The starting design is a 71-residue minibinder whose two helices lie against an AraC family transcriptional regulator from Corynebacterium hindlerae.

Target sequence, possibly a single domain: MYLTDPHPDDFSVFDVAPVATVVVRRRAVSGAQVPQLYDAALARISAATKFGDVIAHGPPFSLFRSLGDTMDVDIGVPGVLTAVDPNLLVSELPGGPLARLSYRGPQEQLPLAWAEFSARIAGQGLATIGPTWESYVDHPHRTDLYSVVA

Starting binder: REEPELERLVRELEARMRQVEEFREEFERFREENDEDDEELEEFYRYWLYYLQFEMRRLIQQIEDALARMQ

Predicted starting complex, target first:
């Protein structure tokens, strides 16, 4: 499973199938709401996993369905939902050609890593054509960035 | 003449980058003057960092979208 790759190249492009996920989905999130949202969503996923209602297959992630003045975001894990939970949604990470950048720098500079990632995608002659996500592989020491590309 | 959307977004991003650097410097100074294992201090830093990361990510995405529209 590509989301658990222990030794990725720092930047790569590869083809994968979609991955099933369990997420907390929120729309129109303002910057002021972000810290509480992340804390609440990750705690919910962690509790559900500990109780056995979620079987996690990889690290937690944030998928950005849109980023404007507010954001639409899914926060969750690759995995399956084994019991009904009204606060959790079954979803997926898209497949196709993906670009990945494995970031190991300071957390405060993660947004600049996204800018570098976009520049490297463009340098390959590719374009971002779908959602983007970040996978917290070894928080706070490694975050993998993903983009659907064509 | 108009101020293009791109120039405004870059100016705003530069302002946020300054805020991140000022926050990081202030926090490191505070950490050096206090207990380095203070969990409340580390939690405060983490939450403020999430806010600033979101603001910068949003602006970067808006800049990328503006560049794509210019094509």
């Amino acid at each position: 499973m590509y989301l658990t790759d222990p030794h990725p190249d720092d930047f790569s492009v590869f083809d994968v199938a979609p991955v099933a996920t369990v997420v907390v989905r929120r729309r129109a999130v303002s910057g002021a709401q972000v810290p509480q949202l992340y804390d609440a969503a990750l705690a919910r996923i962690s509790a559900a996993t500990k109780f056995g209602d979620v079987i996690a297959h990889g690290p937690p992630f944030s998928l950005f369905r849109s980023l404007g003045d507010t954001m639409d975001v899914d926060i969750g894990v690759p995995g399956v939902l084994t019991a009904v939970d009204p606060n959790l949604l079954v979803s997926e990470l898209p497949g196709g050609p993906l670009a990945r950048l494995s970031y190991r720098g300071p957390q405060e500079q993660l947004p600049l890593a996204w800018a570098e990632f976009s520049a490297r995608i463009a340098g390959q002659g590719l374009a971002t054509i779908g959602p983007t996500w970040e996978s917290y592989v070894d928080h706070p020491h490694r975050t993998d960035l993903y983009s659907v590309v064509a | 003449r108009e101020e293009p959307e791109l120039e405004r977004l870059v100016r705003e991003l530069e302002a946020r980058m300054r805020q991140v650097e000022e926050f990081r410097e202030e926090f490191e100074r505070f950490r050096e003057e206090n207990d380095e294992d203070d969990e409340e201090l580390e939690e405060f830093y983490r939450y403020w960092l999430y806010y600033l990361q979101f603001e910068m990510r949003r602006l970067i995405q808006q800049i990328e979208d503006a560049l794509a529209r210019m094509q």

The binder's second helix makes most contacts, reaching target patches around Pro35, Leu67 and Pro111. Its first helix meets target Glu108 and Leu112. All structures and effects on binding here are computed, not measured. Each change is made to the incumbent, the best binder so far.

## Design 1

Binder Tyr50 rests on target Pro35. What follows from changing tyrosine 50 to arginine?

Prediction: The modelled interface improves, and the change stays. Arg50 meets target Tyr38 and forms a salt bridge with Asp39, suggesting that positive charge suits this patch.

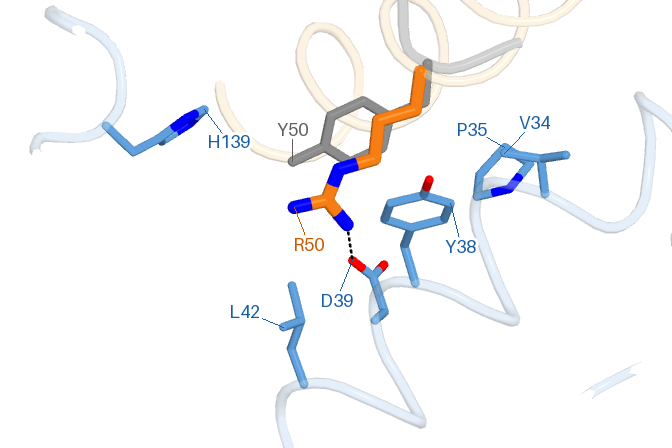
Tyrosine 50 (gray) to arginine (orange), with target Pro35, Tyr38 and Asp39 in blue. Here and below, any dashes link polar atoms that lie close in one sampled model; the description keeps to bonds found in a majority of the models.

## Design 2

What if we combine valine 20 to alanine, tyrosine 47 to histidine, phenylalanine 54 to tyrosine and methionine 56 to glycine? The originals touch, respectively, target Glu108; Pro35; Gly31, Val34 and Met71; and Pro111 and Leu112.

Prediction: This design ranks higher and becomes the incumbent. Tyr54 adds target Leu67, while Gly56 only grazes target Pro111, which binder Met17 now reaches. This comparison cannot apportion the credit.

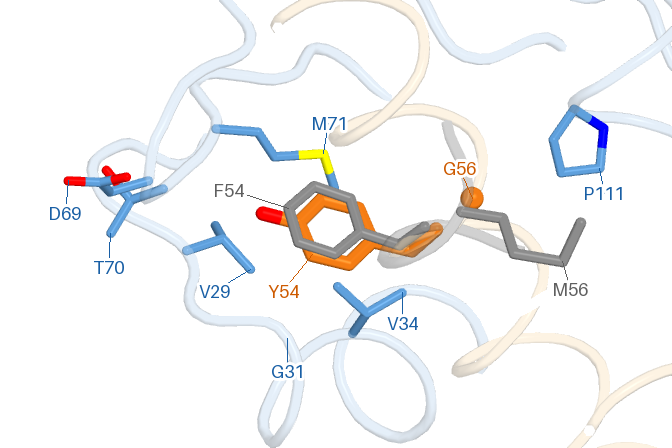
Phenylalanine 54 to tyrosine and methionine 56 to glycine, with target Val34, Met71 and Pro111.

## Design 3

Binder Gly56 hardly reaches target Pro111. How does reverting glycine 56 to methionine fare?

Prediction: It scores below the incumbent. Met56 contacts Pro111 while binder Met17 loses it, so glycine may leave room for the first helix.

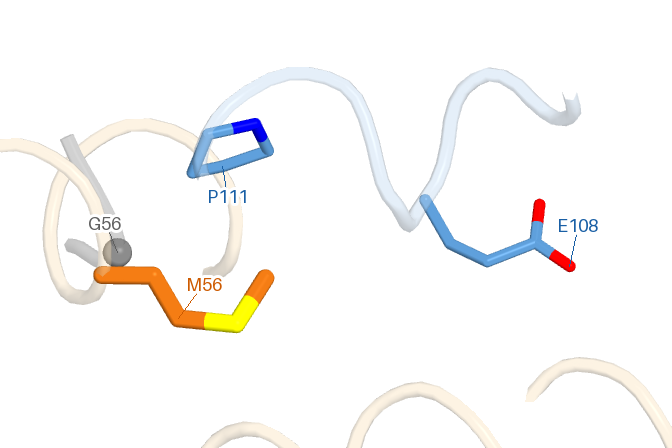
Glycine 56 to methionine, with target Glu108 and Pro111.

## Design 4

Binder Glu64 hydrogen-bonds to target Ser118. What does changing glutamate 64 to serine do?

Prediction: The change is predicted to be harmless, but is not kept. Ser64 has no lasting partner, suggesting that the bond is dispensable.

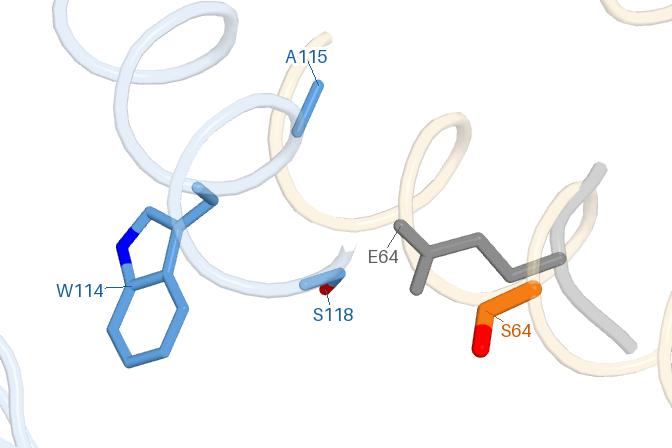
Glutamate 64 to serine, near target Ser118.

## Design 5

Binder Arg50 now lies against target Val34 and Tyr38. What about arginine 50 to proline?

Prediction: The modelled interface deteriorates sharply. Proline merely brushes Val34 and, lacking a backbone amide hydrogen, probably disturbs the helix.

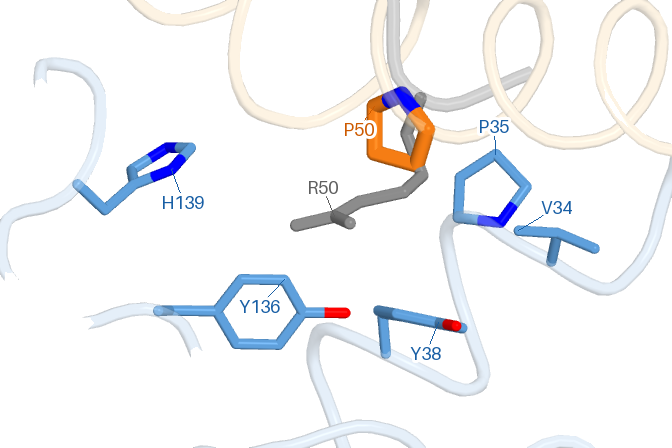
Arginine 50 to proline, with target Val34 and Tyr38.

## Design 6

Binder Leu49 touches target Gln107 and Glu108, and binder Gln53 bonds to Gln107 and touches Leu110. Binder Gln61 and Gln62 skim target Leu67 and Asp69, respectively. What happens with leucine 49 to phenylalanine, glutamine 53 to lysine, glutamine 61 to glutamate and glutamine 62 to lysine?

Prediction: The design ranks far lower. It cannot be placed reliably on the target, so contacts offer no explanation.

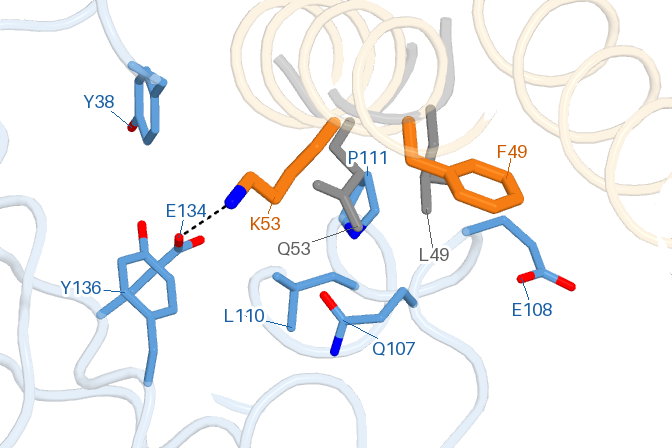
Glutamine 53 to lysine and leucine 49 to phenylalanine, with target Gln107 and Glu108.

## Design 7

Binder Glu21 has no stable target partner. Does changing glutamate 21 to serine matter?

Prediction: The predicted effect is positive, and serine is kept. It hydrogen-bonds to target Gln109; removing a negative charge near target Glu108 may also help.

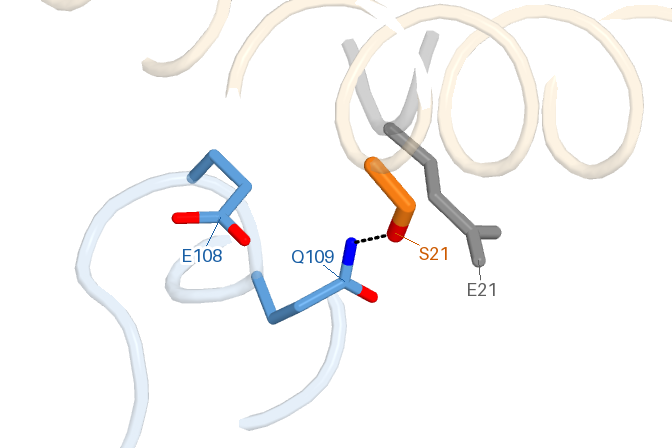
Glutamate 21 to serine, with target Glu108 and Gln109.

## Design 8

How do methionine 17 to leucine, glutamine 53 to lysine, arginine 58 to valine and glutamate 64 to leucine fare together? The originals contact, respectively, target Pro111 and Leu112; Gln107 and Leu110; Gly68; and Ser118.

Prediction: They score below the incumbent. Leu17 loses target Pro111, Lys53 the bond to Gln107's backbone, and Leu64 the bond to Ser118. Any of these could contribute.

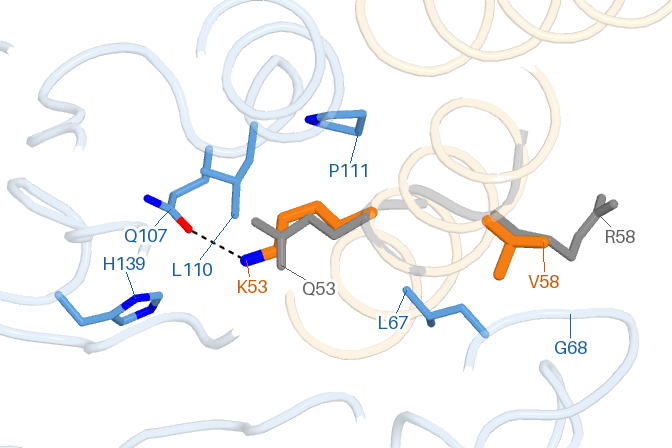
Glutamine 53 to lysine and arginine 58 to valine, with target Gln107 and Gly68.

## Design 9

Binder Gln53 hydrogen-bonds to both the backbone and side chain of target Gln107. What does glutamine 53 to lysine do alone?

Prediction: It is predicted to be harmful. Lysine keeps the side-chain bond but loses the backbone one, perhaps because it only donates hydrogen bonds, whereas glutamine also accepts them.

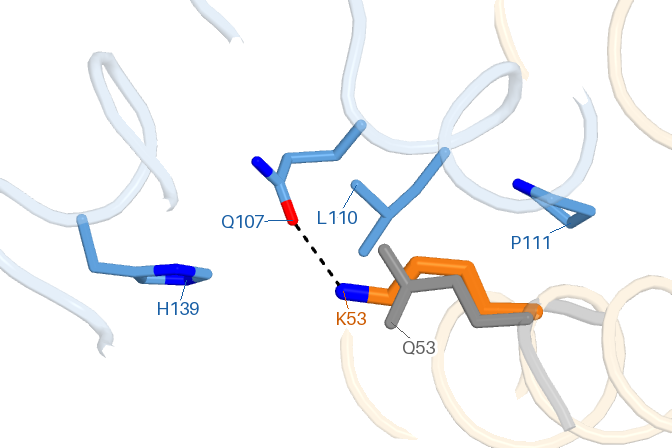
Glutamine 53 to lysine, with target Gln107 and Leu110.

## Design 10

What about tyrosine 51 to asparagine, arginine 57 to phenylalanine, isoleucine 60 to leucine and glutamate 64 to tyrosine? In order, the originals meet target Gly31; Leu67, Trp114 and Thr132; Pro111 and Ala115; and Ser118.

Prediction: The predicted effect is strongly negative, and no dependable binding arrangement emerges. Phenylalanine cannot reproduce arginine's hydrogen bond to target Thr132, though that is only one possible cause.

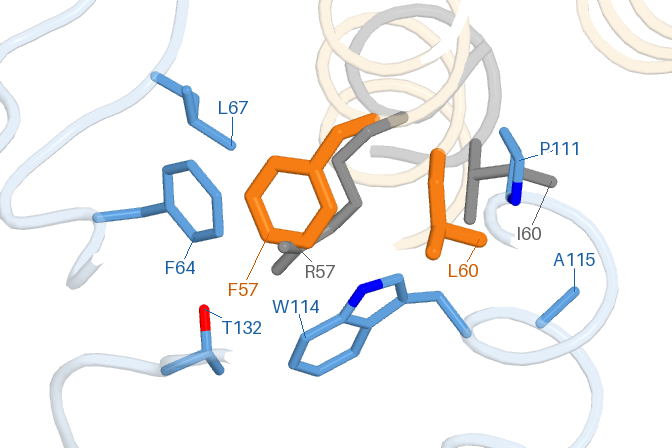
Arginine 57 to phenylalanine and isoleucine 60 to leucine, with target Trp114 and Thr132.

## Design 11

Binder Met17 spans target Pro111 and Leu112. How does methionine 17 to leucine fare by itself?

Prediction: The design ranks lower. Leucine retains only Leu112, suggesting that methionine's longer reach matters.

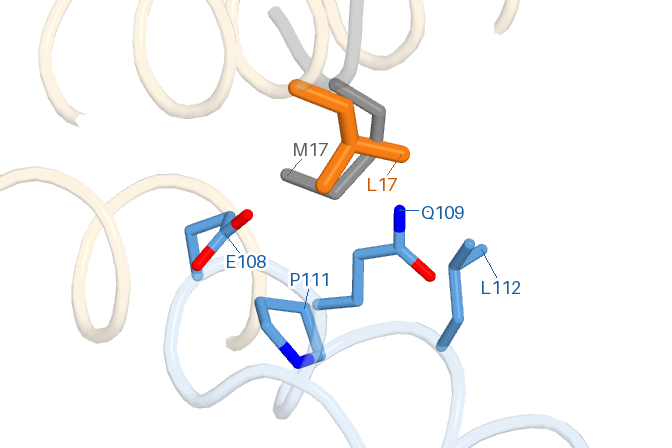
Methionine 17 to leucine, with target Pro111 and Leu112.

## Design 12

Binder Arg50 currently touches target Pro35 and Tyr38. What if we return arginine 50 to tyrosine?

Prediction: The modelled interface deteriorates. Tyrosine keeps both partners, so those contacts do not explain it; losing positive charge near target Asp39 might.

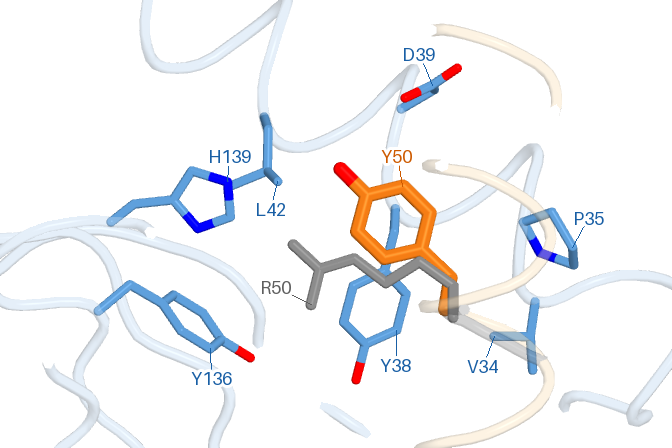
Arginine 50 to tyrosine, with target Pro35, Tyr38 and Asp39.

## Design 13

Binder Glu3 sits away from the target. What comes of changing glutamate 3 to arginine?

Prediction: The ranking is about level, and the incumbent stays. Arg3 also finds no partner, probably being too distant for its charge to matter.

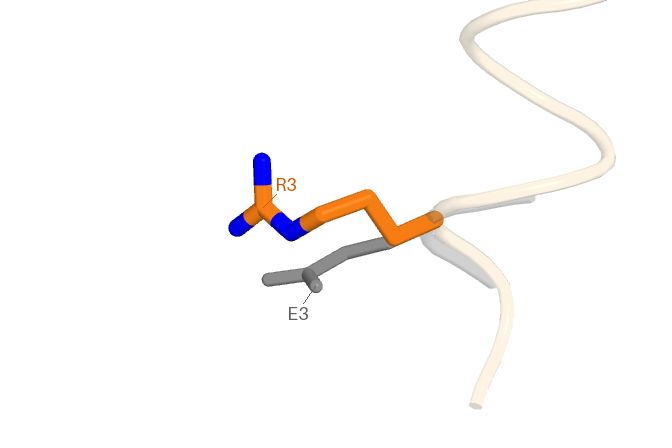
Glutamate 3 to arginine, with no target residue close enough to draw.

## Design 14

Binder Gly56 still only grazes target Pro111. With binder Ser21 present, what does glycine 56 to methionine do?

Prediction: It scores far below the incumbent. Met56 again takes over Pro111 from binder Met17, and Ser21 loses its bond to target Gln109, consistent with bulk displacing the first helix.

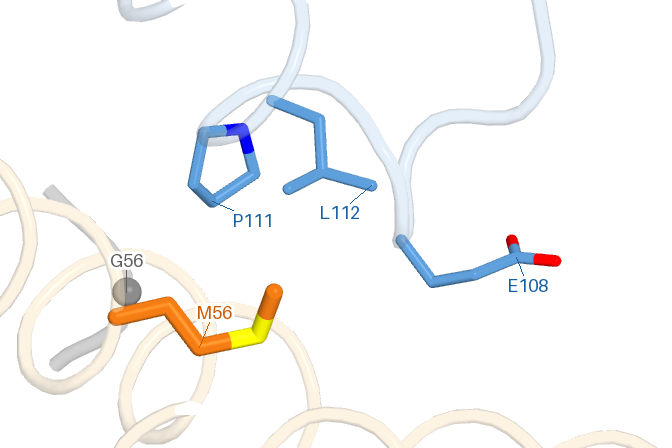
Glycine 56 to methionine, with target Pro111 and Leu112.

## Design 15

What about methionine 17 to isoleucine, where the binder leans on target Pro111 and Leu112?

Prediction: This is predicted to be very harmful. Ile17 touches target Gln109 and Leu112 but misses Pro111, and binder Ser21 loses its hydrogen bond. As with leucine, a shorter, branched chain seems to fit poorly.

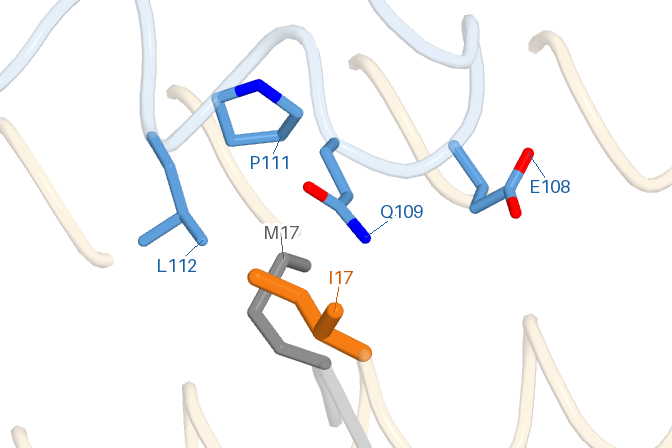
Methionine 17 to isoleucine, with target Gln109, Pro111 and Leu112.

## Design 16

Binder Gln53 bonds to target Gln107 and rests against Leu110. What follows from glutamine 53 to alanine?

Prediction: The predicted effect is negative. Alanine loses the bonds and scarcely reaches target Leu110 and Pro111. Together with lysine's result, this suggests that glutamine's amide matters.

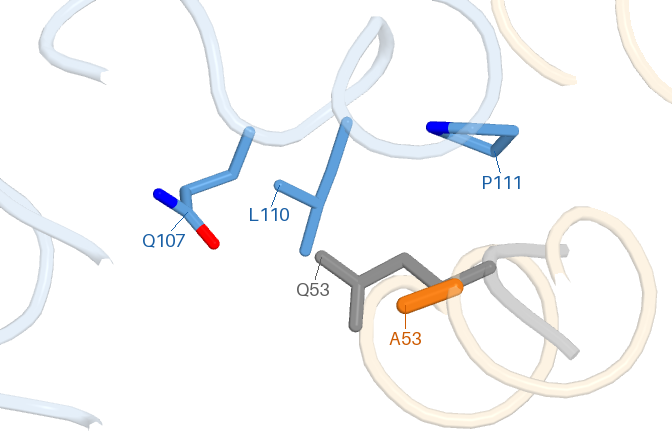
Glutamine 53 to alanine, with target Gln107, Leu110 and Pro111.

## Design 17

Binder Ile60 sits against target Pro111 and Ala115. How does isoleucine 60 to valine fare?

Prediction: The change is predicted to be helpful and is kept. Valine retains both partners and adds target Trp114, perhaps because a smaller side chain settles closer. The gain comes despite binder Ser21 losing its bond to target Gln109.

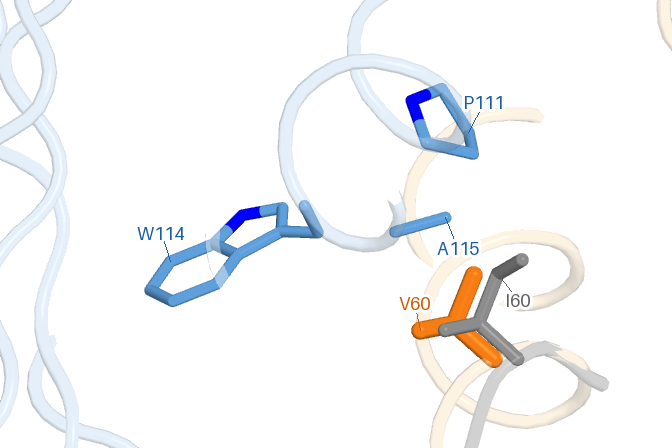
Isoleucine 60 to valine, with target Pro111, Trp114 and Ala115.

## Design 18

Target Glu108 forms a salt bridge with binder Arg24 and touches binder Leu52, while binder Gln53 and Arg57 bond to target Gln107 and Thr132, respectively. What happens with arginine 24 to tyrosine, leucine 52 to phenylalanine, glutamine 53 to leucine and arginine 57 to glutamate?

Prediction: The design ranks far lower, and its placement is uncertain. Removing several polar anchors is a plausible cause, but no single change can be blamed.

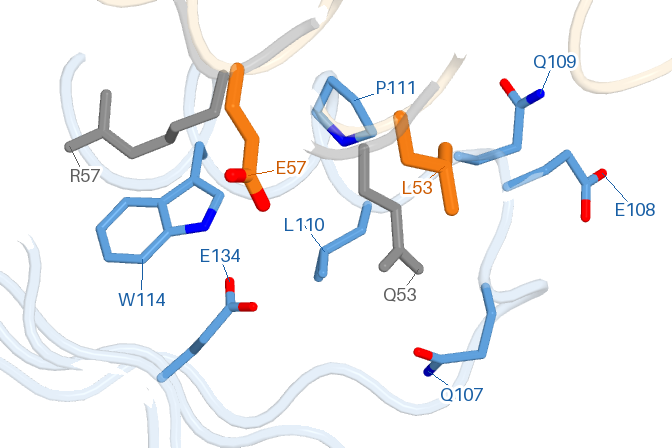
Arginine 57 to glutamate and glutamine 53 to leucine, laid onto the incumbent's pose beside target Gln107 and Trp114.

## Design 19

Binder Arg58 now makes only glancing contact with target Gly68. What does arginine 58 to valine do?

Prediction: The predicted effect is neutral, and arginine stays. Valine settles against Gly68 without evident benefit, suggesting a tolerant position.

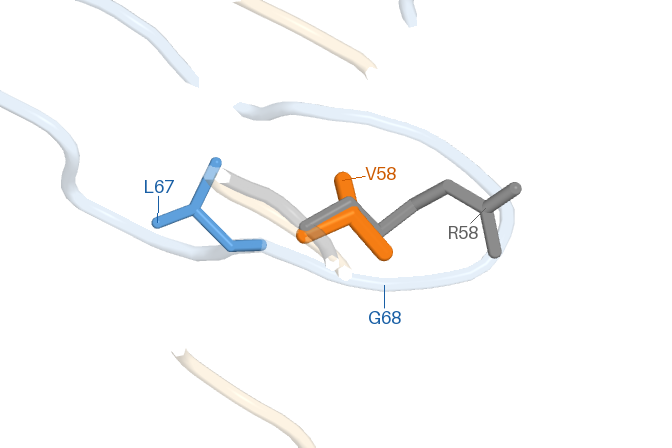
Arginine 58 to valine, with target Leu67 and Gly68.

## What the predictions favor

Design 17 is the best overall, with a modelled interface that ranks far above the start. It carries forward Ala20, Ser21, His47, Arg50, Tyr54, Gly56 and Val60.

Final binder: REEPELERLVRELEARMRQASEFREEFERFREENDEDDEELEEFYRHWLRYLQYEGRRLVQQIEDALARMQ

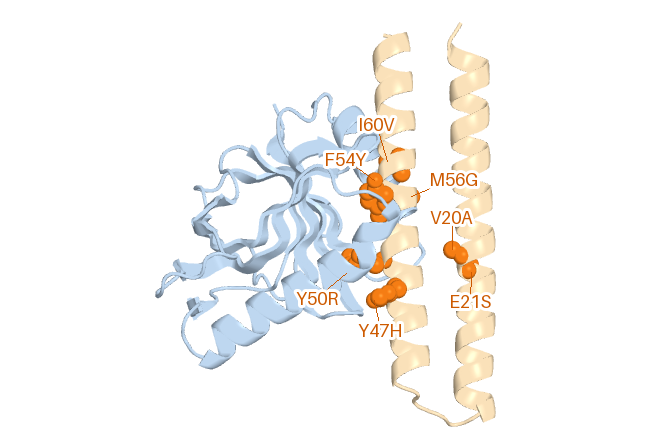
The final complex, with the target pale blue, the binder pale orange and side chains that differ from the start as orange spheres.

Around target Pro111, the predictions favor carefully sized binder residues: long, flexible methionine at 17, glycine at 56 and compact valine at 60. They favor glutamine at 53 for hydrogen bonding to target Gln107, and serine over glutamate at 21. At 50 they prefer arginine, which in the final model lies across target Val34, Pro35 and Tyr38, forms a salt bridge with Glu134 and hydrogen-bonds to Tyr136.

Binder Arg24 and Leu49 at target Glu108, binder Tyr54 at target Val34 and Met71, and binder Arg57 at target Trp114 and Thr132 also support the modelled interface, though none is tested alone. Binder positions 3, 58 and 64 tolerate the single changes tried.

The predictions disfavor proline at 50, branched replacements at 17, methionine's bulk at 56 and loss of the amide at 53.